The surface that this nanobody covered lay on a bacterial DUF2442 domain-containing protein. It comprised a stretch of strands bearing aromatic and charged side chains, together with neighboring helices and loops.

Target sequence: MSNHITASVEFYFKGKKYSAFIELELDQHMELKGKLPPLYPLLAQSLDLDLYSYEYEMMQAETIGYSNAKGLCAQYCTDNCFDFDAFSSAWAENSVINKLSKIAQTHLSIDDLDEKPDIKDALLEAYKQGASK

Starting nanobody: EVQLVESGGGLVQPGGSLRLSCAASGSLPSIGGMAWYRQAPGKGRELVAGITSLGDTIYADSVKGRFTISRDNAKNTLYLQMNSLRPEDTAVYYCAFLPVAYDEESVLNYWGQGTLVTVSS

Predicted starting complex, target first:
Amino acid sequence: MSNHITASVEFYFKGKKYSAFIELELDQHMELKGKLPPLYPLLAQSLDLDLYSYEYEMMQAETIGYSNAKGLCAQYCTDNCFDFDAFSSAWAENSVINKLSKIAQTHLSIDDLDEKPDIKDALLEAYKQGASK
Amino acid sequence: EVQLVESGGGLVQPGGSLRLSCAASGSLPSIGGMAWYRQAPGKGRELVAGITSLGDTIYADSVKGRFTISRDNAKNTLYLQMNSLRPEDTAVYYCAFLPVAYDEESVLNYWGQGTLVTVSS
Repeated sequence: MSNHITASVEFYFKGKKYSAFIELELDQHMELKGKLPPLYPLLAQSLDLDLYSYEYEMMQAETIGYSNAKGLCAQYCTDNCFDFDAFSSAWAENSVINKLSKIAQTHLSIDDLDEKPDIKDALLEAYKQGASK
Repeated sequence: EVQLVESGGGLVQPGGSLRLSCAASGSLPSIGGMAWYRQAPGKGRELVAGITSLGDTIYADSVKGRFTISRDNAKNTLYLQMNSLRPEDTAVYYCAFLPVAYDEESVLNYWGQGTLVTVSS
């Protein structure tokens, strides 16, 4: 299931309330750089704000909220907050397990690696030792 | 080329209703949300209502309970049902298509030309 999340922000400028939202598909961001994109510029684009405006300065003073999380990231999004560090660690582990599942299916004819925990643990340990070199 | 064309604006008395439509044509990005924005004279553009690519809705506090956003994906058409209209709802209303951000490169939002809504006694 793909990792999808909505980021939003609300701010006031000269007595007027502004709000903005963007949708993010997280898997490509994680594969490419392993981090969230710069969210404030993206939110500013959704309001057609000039990045040199006072409105943008006020936006940056507010905390970004997160909602509508789907996929693995949903477990790390509560109360308008998103624990990116925990998600990032879980995403990385899940990506490794998916690679090992394909290896097990191809070379060991195992359809569901979770049904073979000793093999899964051995493959994961071998992967970790290879990656630490 | 993407084109967004709004319609349904007009003059209405306070307490009245209008239904805005936005027809999208051309090669839209495959996945994106849509939204209605408004801009009153001398003021900035503000979000009125949005619908995400997954169908979740977002409303500005000032319109909750009065406005309803909906999307007909088969016709690529976005709607805004506006009930219990107030003079402060007077603005040019813009339709937007908001592509999902897959990477750090800016995804250009697509904007319509706007339709005027005037709420006046």

Residues are numbered sequentially along each chain, not by an antibody scheme. All structures and binding outcomes here were predicted by computation, and none came from an assay.

At the start, the binder's Leu47, Ile58 and Leu98 gathered around the target's Phe21, while CDR1 and CDR2 hydrogen-bonded to its Glu23. CDR3 paired its backbone with that strand and continued to the helices carrying His29 and Gln45.

## Mutant 1: V107I and N109D

Edited by V107I and N109D in CDR3, the binder was predicted to bind far less strongly. Val107 had only grazed the target's Gln45, whereas Asn109 had hydrogen-bonded to that residue's backbone. Aspartate cannot donate such a bond, but the mutant could not be placed reliably, so the cause remained uncertain. The starting sequence stayed the working design.

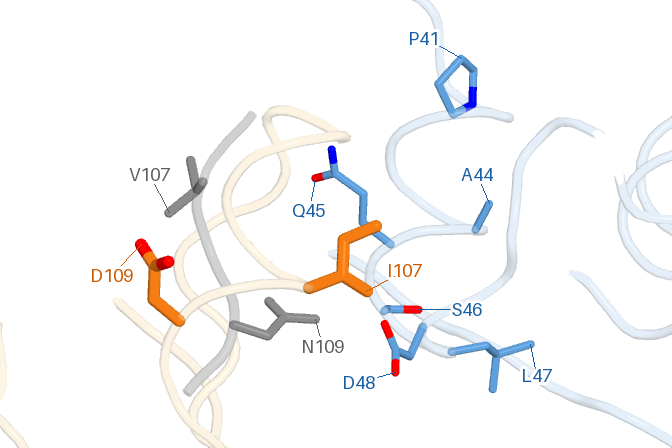
V107I and N109D laid onto the earlier pose near target Gln45 and Ser46, with old side chains gray, new ones orange and target residues blue. Throughout, dashed lines are the polar contacts of just the one model drawn; only those that persist from model to model count as bonds in the text.

## Mutant 2: G33S and S106L

G33S in CDR1 and S106L in CDR3 were modeled together and appeared to enhance binding. Gly33 had reached the target's Glu23 through its backbone; serine bonded through its hydroxyl and also rested against Phe21. Binder position 106 traded a hydrogen bond to Gln45 for packing against the target's Pro41, Leu42 and Gln45, a largely nonpolar patch suited to leucine. Either change might have supplied the gain, and both entered the working design.

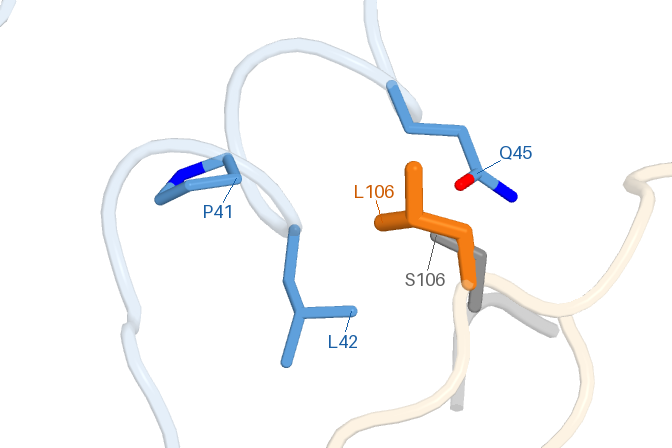
S106L beside target Pro41, Leu42 and Gln45.

## Mutant 3: S53N and N109L

The S53N, N109L mutant's predicted grip was far looser than the working design's. In CDR2, Ser53 had held the target's Glu23 by both backbone and side chain, but asparagine kept only the backbone bond. Leu109 lay against the target's Gln45 and Ser46, while the binder's Ala101 and Tyr102 lost backbone bonds to Glu25 and His29, respectively. Disturbing the Glu23 anchor may have shifted CDR3. Neither change was kept.

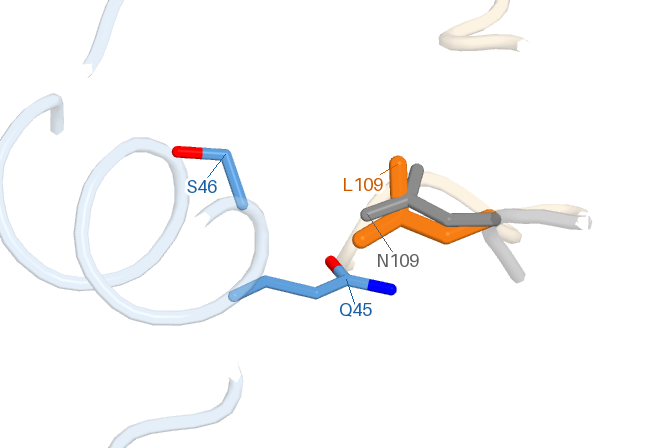
N109L beside target Gln45 and Ser46.

## Mutant 4: A35S

With A35S in CDR1, the binder was expected to bind about as strongly as before. Alanine had packed against the target's Phe21, which the more polar serine scarcely reached. The binder's Leu98 also left that ring, but its Val100 gained contact with the target's His4, so small losses and gains may have balanced. Ala35 was retained.

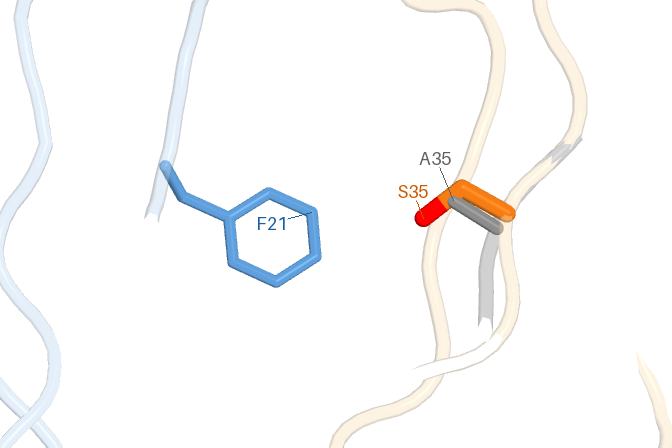
A35S beside target Phe21.

## Mutant 5: S33N and L106Y

Modeling S33N with L106Y indicated severely impaired binding. Ser33 had fitted against the target's Phe21 and Glu23, and Leu106 against the patch around Leu42. Both replacements were bulkier and may have crowded these sites, although no dependable pose emerged to show it. The working design was unchanged.

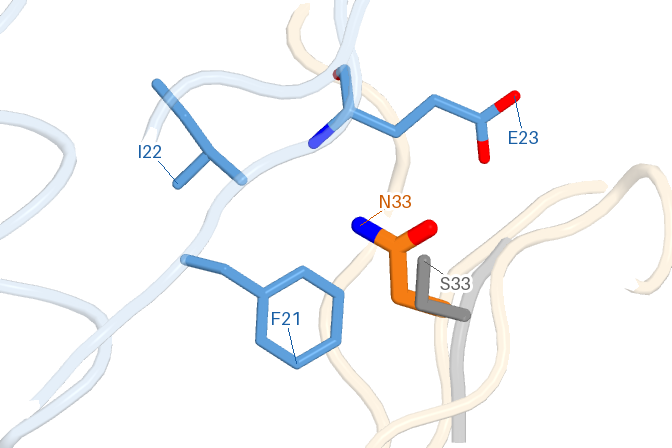
S33N near target Phe21, Ile22 and Glu23.

## Mutant 6: G32K and G50M

For G32K in CDR1 with G50M in CDR2, the computed grip was much looser. The glycines had lightly touched the target's Glu23 and Phe21, respectively. Long side chains might have lacked room there or altered the binder's backbone, but the model found no convincing arrangement of the complex. Both glycines stayed.

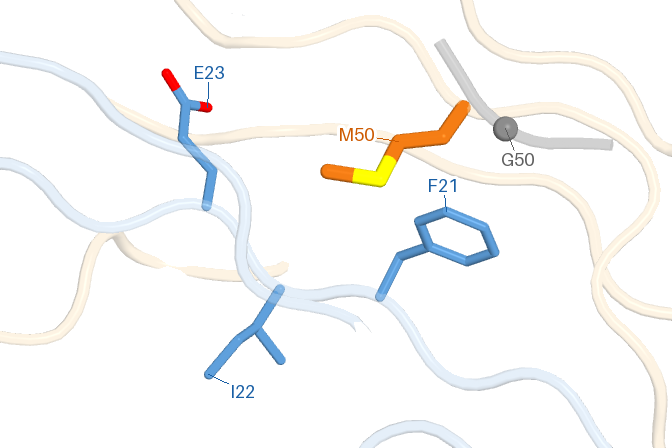
G50M near target Phe21, Ile22 and Glu23.

## Mutant 7: S33Q and D56N

Given S33Q and D56N, the binder was predicted to bind much less strongly. Glutamine lengthened the side chain facing the target's Phe21 and Glu23. In CDR2, Asp56 had lain against the target's Asn68 and formed a salt bridge with Lys70, which neutral asparagine could not reproduce. With no reliable pose, crowding and lost charge both remained possible explanations, and the pair was discarded.

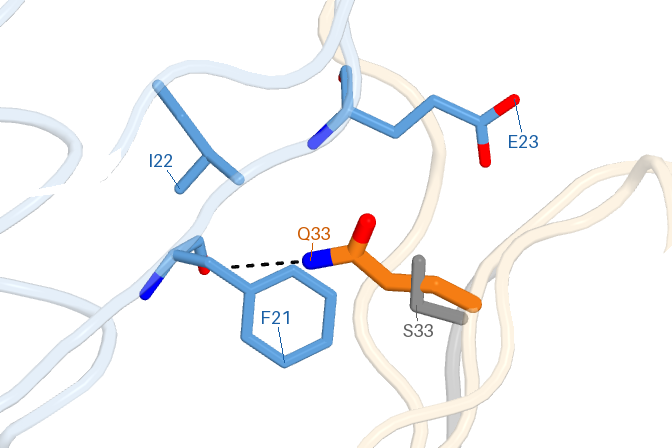
S33Q near target Phe21, Ile22 and Glu23.

## Mutant 8: G32Y and S53H

The model combining G32Y and S53H suggested greatly impaired binding. Tyr32 made no lasting contact, where glycine had brushed the target's Glu23, and His53 preserved serine's hydrogen bonding to that glutamate. Elsewhere, the binder's Tyr37 lost packing on Ser46, and its Val100 on Glu25. These contacts hardly explained so large a decline, though the rings may have strained the loops. Neither was carried forward.

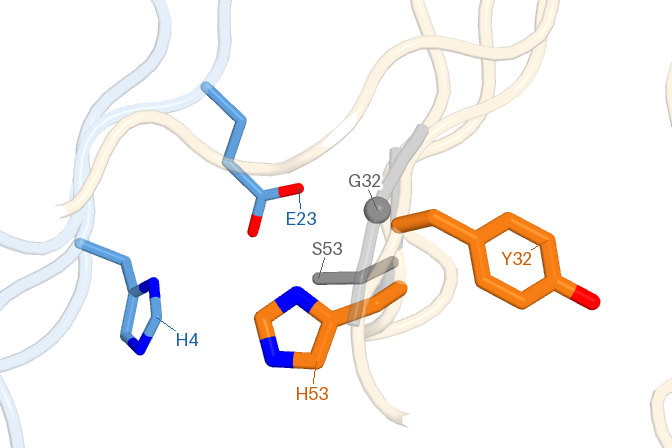
G32Y and S53H near target His4 and Glu23.

## Mutant 9: S33R and Y102S

The S33R, Y102S mutant's modeled hold was far weaker, and its position could not be established. Arginine could in principle pair with the target's Glu23, but was probably too large for the space serine had occupied. Y102S also removed a CDR3 ring that had lain against the target's Glu25 and Gln28. The working design kept both residues.

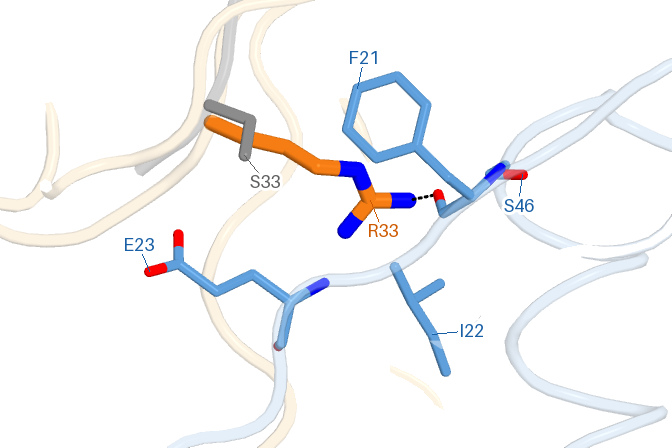
S33R near target Phe21, Glu23 and Ser46.

## Mutant 10: L54F

Edited by L54F alone, the binder was expected to bind more strongly. In CDR2, phenylalanine packed against the target's His4 and Lys70, as leucine had, and the binder's Val100 regained contact with His4. A broad, flat ring probably covered the histidine and the lysine's hydrocarbon stem more fully. Phe54 joined the working design.

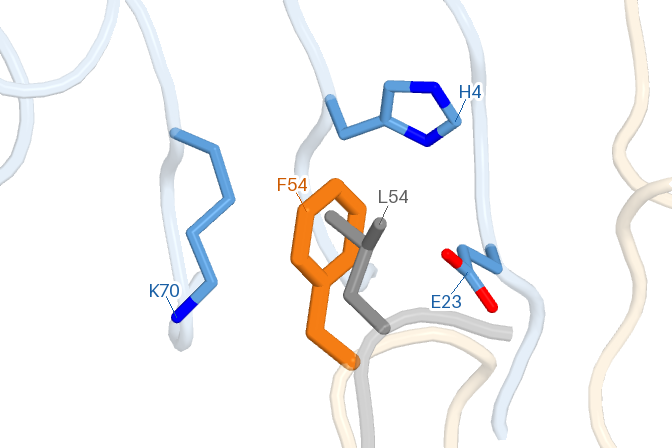
L54F among target His4, Glu23 and Lys70.

## Mutant 11: D103E

When D103E in CDR3 was modeled, binding appeared essentially unaffected. Asp103 had bonded to the target's His29 through its backbone, whereas glutamate only skimmed Gln28, His29 and Pro37. The binder's Ala101 also lost its backbone bond to Glu25. The longer acid offered no evident advantage, and Asp103 remained.

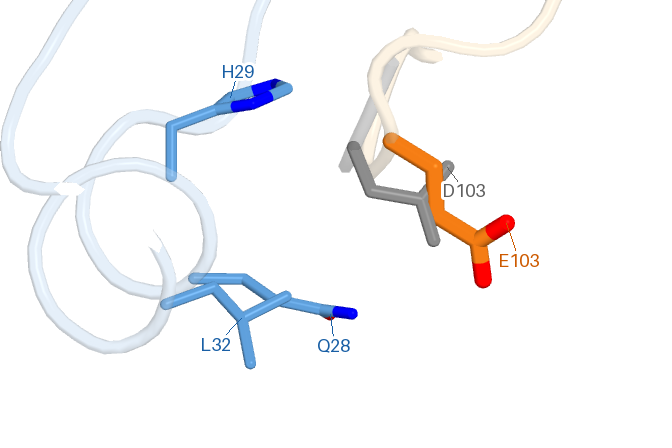
D103E near target Gln28, His29 and Leu32.

## Mutant 12: F54S and D103L

With F54S and D103L, the predicted grip was looser than before. Ser54 lost the ring's packing on the target's His4 and barely reached Lys70. Leu103 gave up the backbone bond to the target's His29 and merely brushed His29 and Leu32. Losing the ring was a plausible cause, though leucine's share could not be separated. Both changes were dropped.

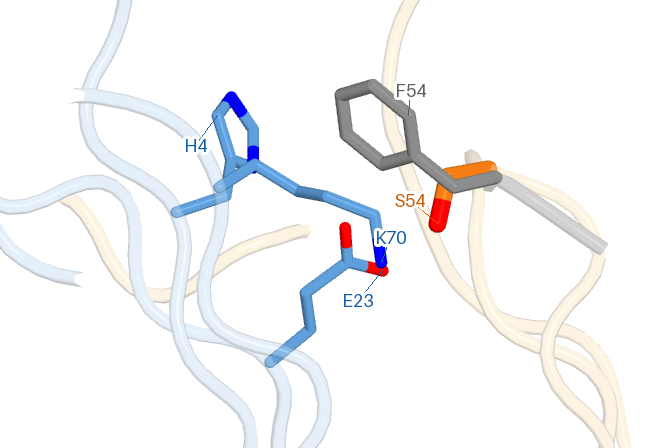
F54S near target His4, Glu23 and Lys70.

## Mutant 13: S53D and L108I

Carrying S53D and L108I, the binder was predicted to bind far less strongly and had no credible pose. Aspartate replaced a hydrogen-bond donor with a negative charge beside the target's Glu23, making repulsion likely. Leu108 in CDR3 had only grazed the target's Gln45, so its replacement seemed the lesser suspect. The working design stood.

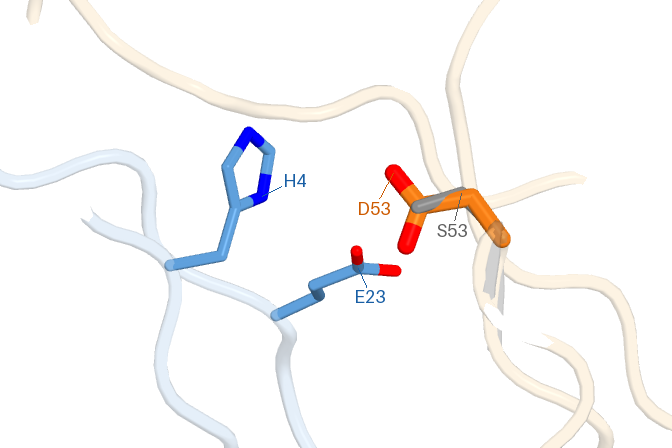
S53D laid onto the earlier pose near target His4 and Glu23.

## Mutant 14: F54G

F54G was modeled on its own and appeared to impair binding greatly. Glycine abandoned the target's His4 and Lys70, leaving only a faint contact with Glu23. This supported the inference that binder position 54 needed a substantial packing surface, although added loop flexibility may also have mattered. Phe54 was retained.

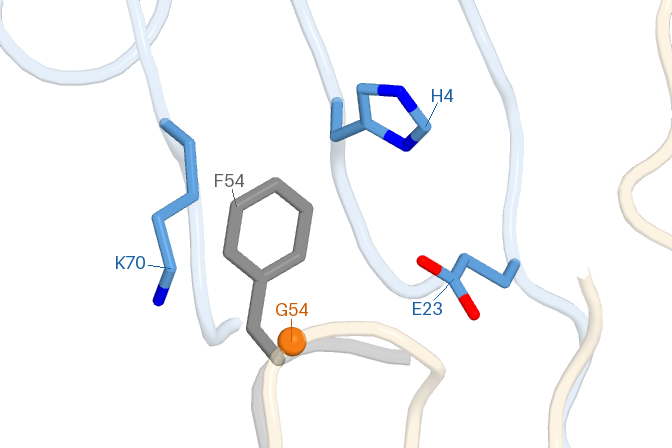
F54G near target His4, Glu23 and Lys70.

## Mutant 15: I31S and N109L

The I31S, N109L mutant's computed grip was tighter than before. In CDR1, Ser31 relinquished isoleucine's slight contact with the target's His4, while Leu109, like the working design's asparagine, only brushed Gln45 and Ser46. Elsewhere, the backbones of the binder's Gly44, Tyr102 and Leu106 gained hydrogen bonds to Tyr18, Gln28 and Gln45, respectively, although its Glu104 lost some packing. The benefit therefore seemed indirect, and both changes were kept. Leucine's presence here also suggested that S53N had been the main liability in mutant 3.

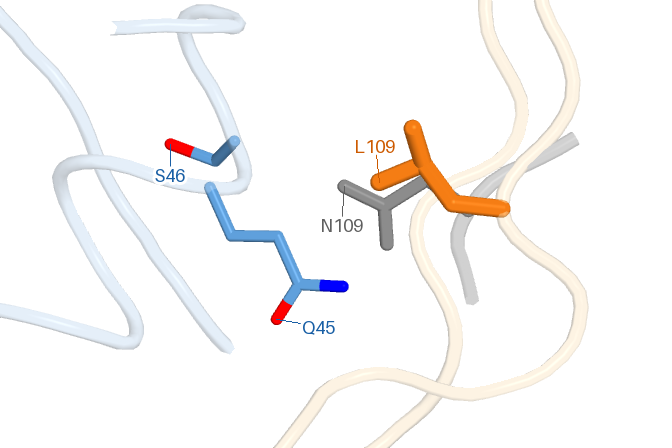
N109L beside target Gln45 and Ser46.

## What the target wants from a binder

The best design combined I31S, G33S, L54F, S106L and N109L. It was predicted to bind far better than the starting nanobody, with a confidently modeled interface.

Final nanobody: EVQLVESGGGLVQPGGSLRLSCAASGSLPSSGSMAWYRQAPGKGRELVAGITSFGDTIYADSVKGRFTISRDNAKNTLYLQMNSLRPEDTAVYYCAFLPVAYDEELVLLYWGQGTLVTVSS

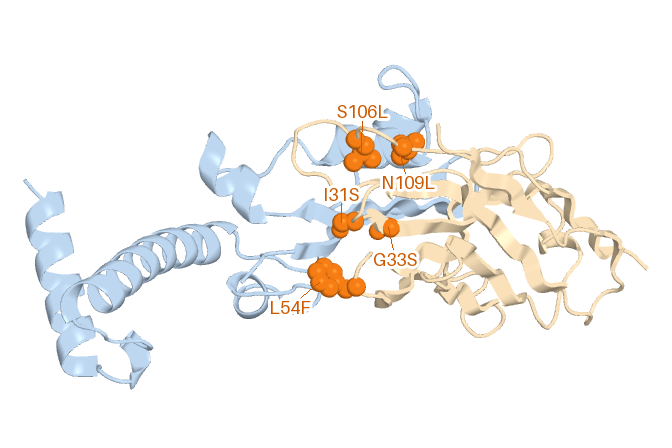
The whole final complex, with the target pale blue, the binder pale orange and side chains that differ from the start as orange spheres.

The predictions favored small hydrogen-bond donors, serines at binder positions 33 and 53, facing the target's Glu23. Nonpolar side chains at binder positions 35, 47, 58 and 98 surrounded Phe21, though serine was tolerated at 35. The clearest preference was for an aromatic ring at binder position 54, against His4 and Lys70. Leucine at 106 appeared to suit the Leu42 patch, although that gain was shared with G33S.

In CDR3, Val100 and the Ala101 backbone held the target's strand from Glu23 to Glu25. The binder's acidic Glu46, Asp56, Asp61 and Glu104 met the target's Lys16, Lys70, Lys17 and Lys33, respectively, though none of these pairings was tested alone.

The predictions argued against shrinking binder position 54. More tentatively, because these changes always came in pairs, they disfavored bulk at positions 32, 33, 50 and 53, and negative charge facing the target's Glu23 or the backbone of its Gln45.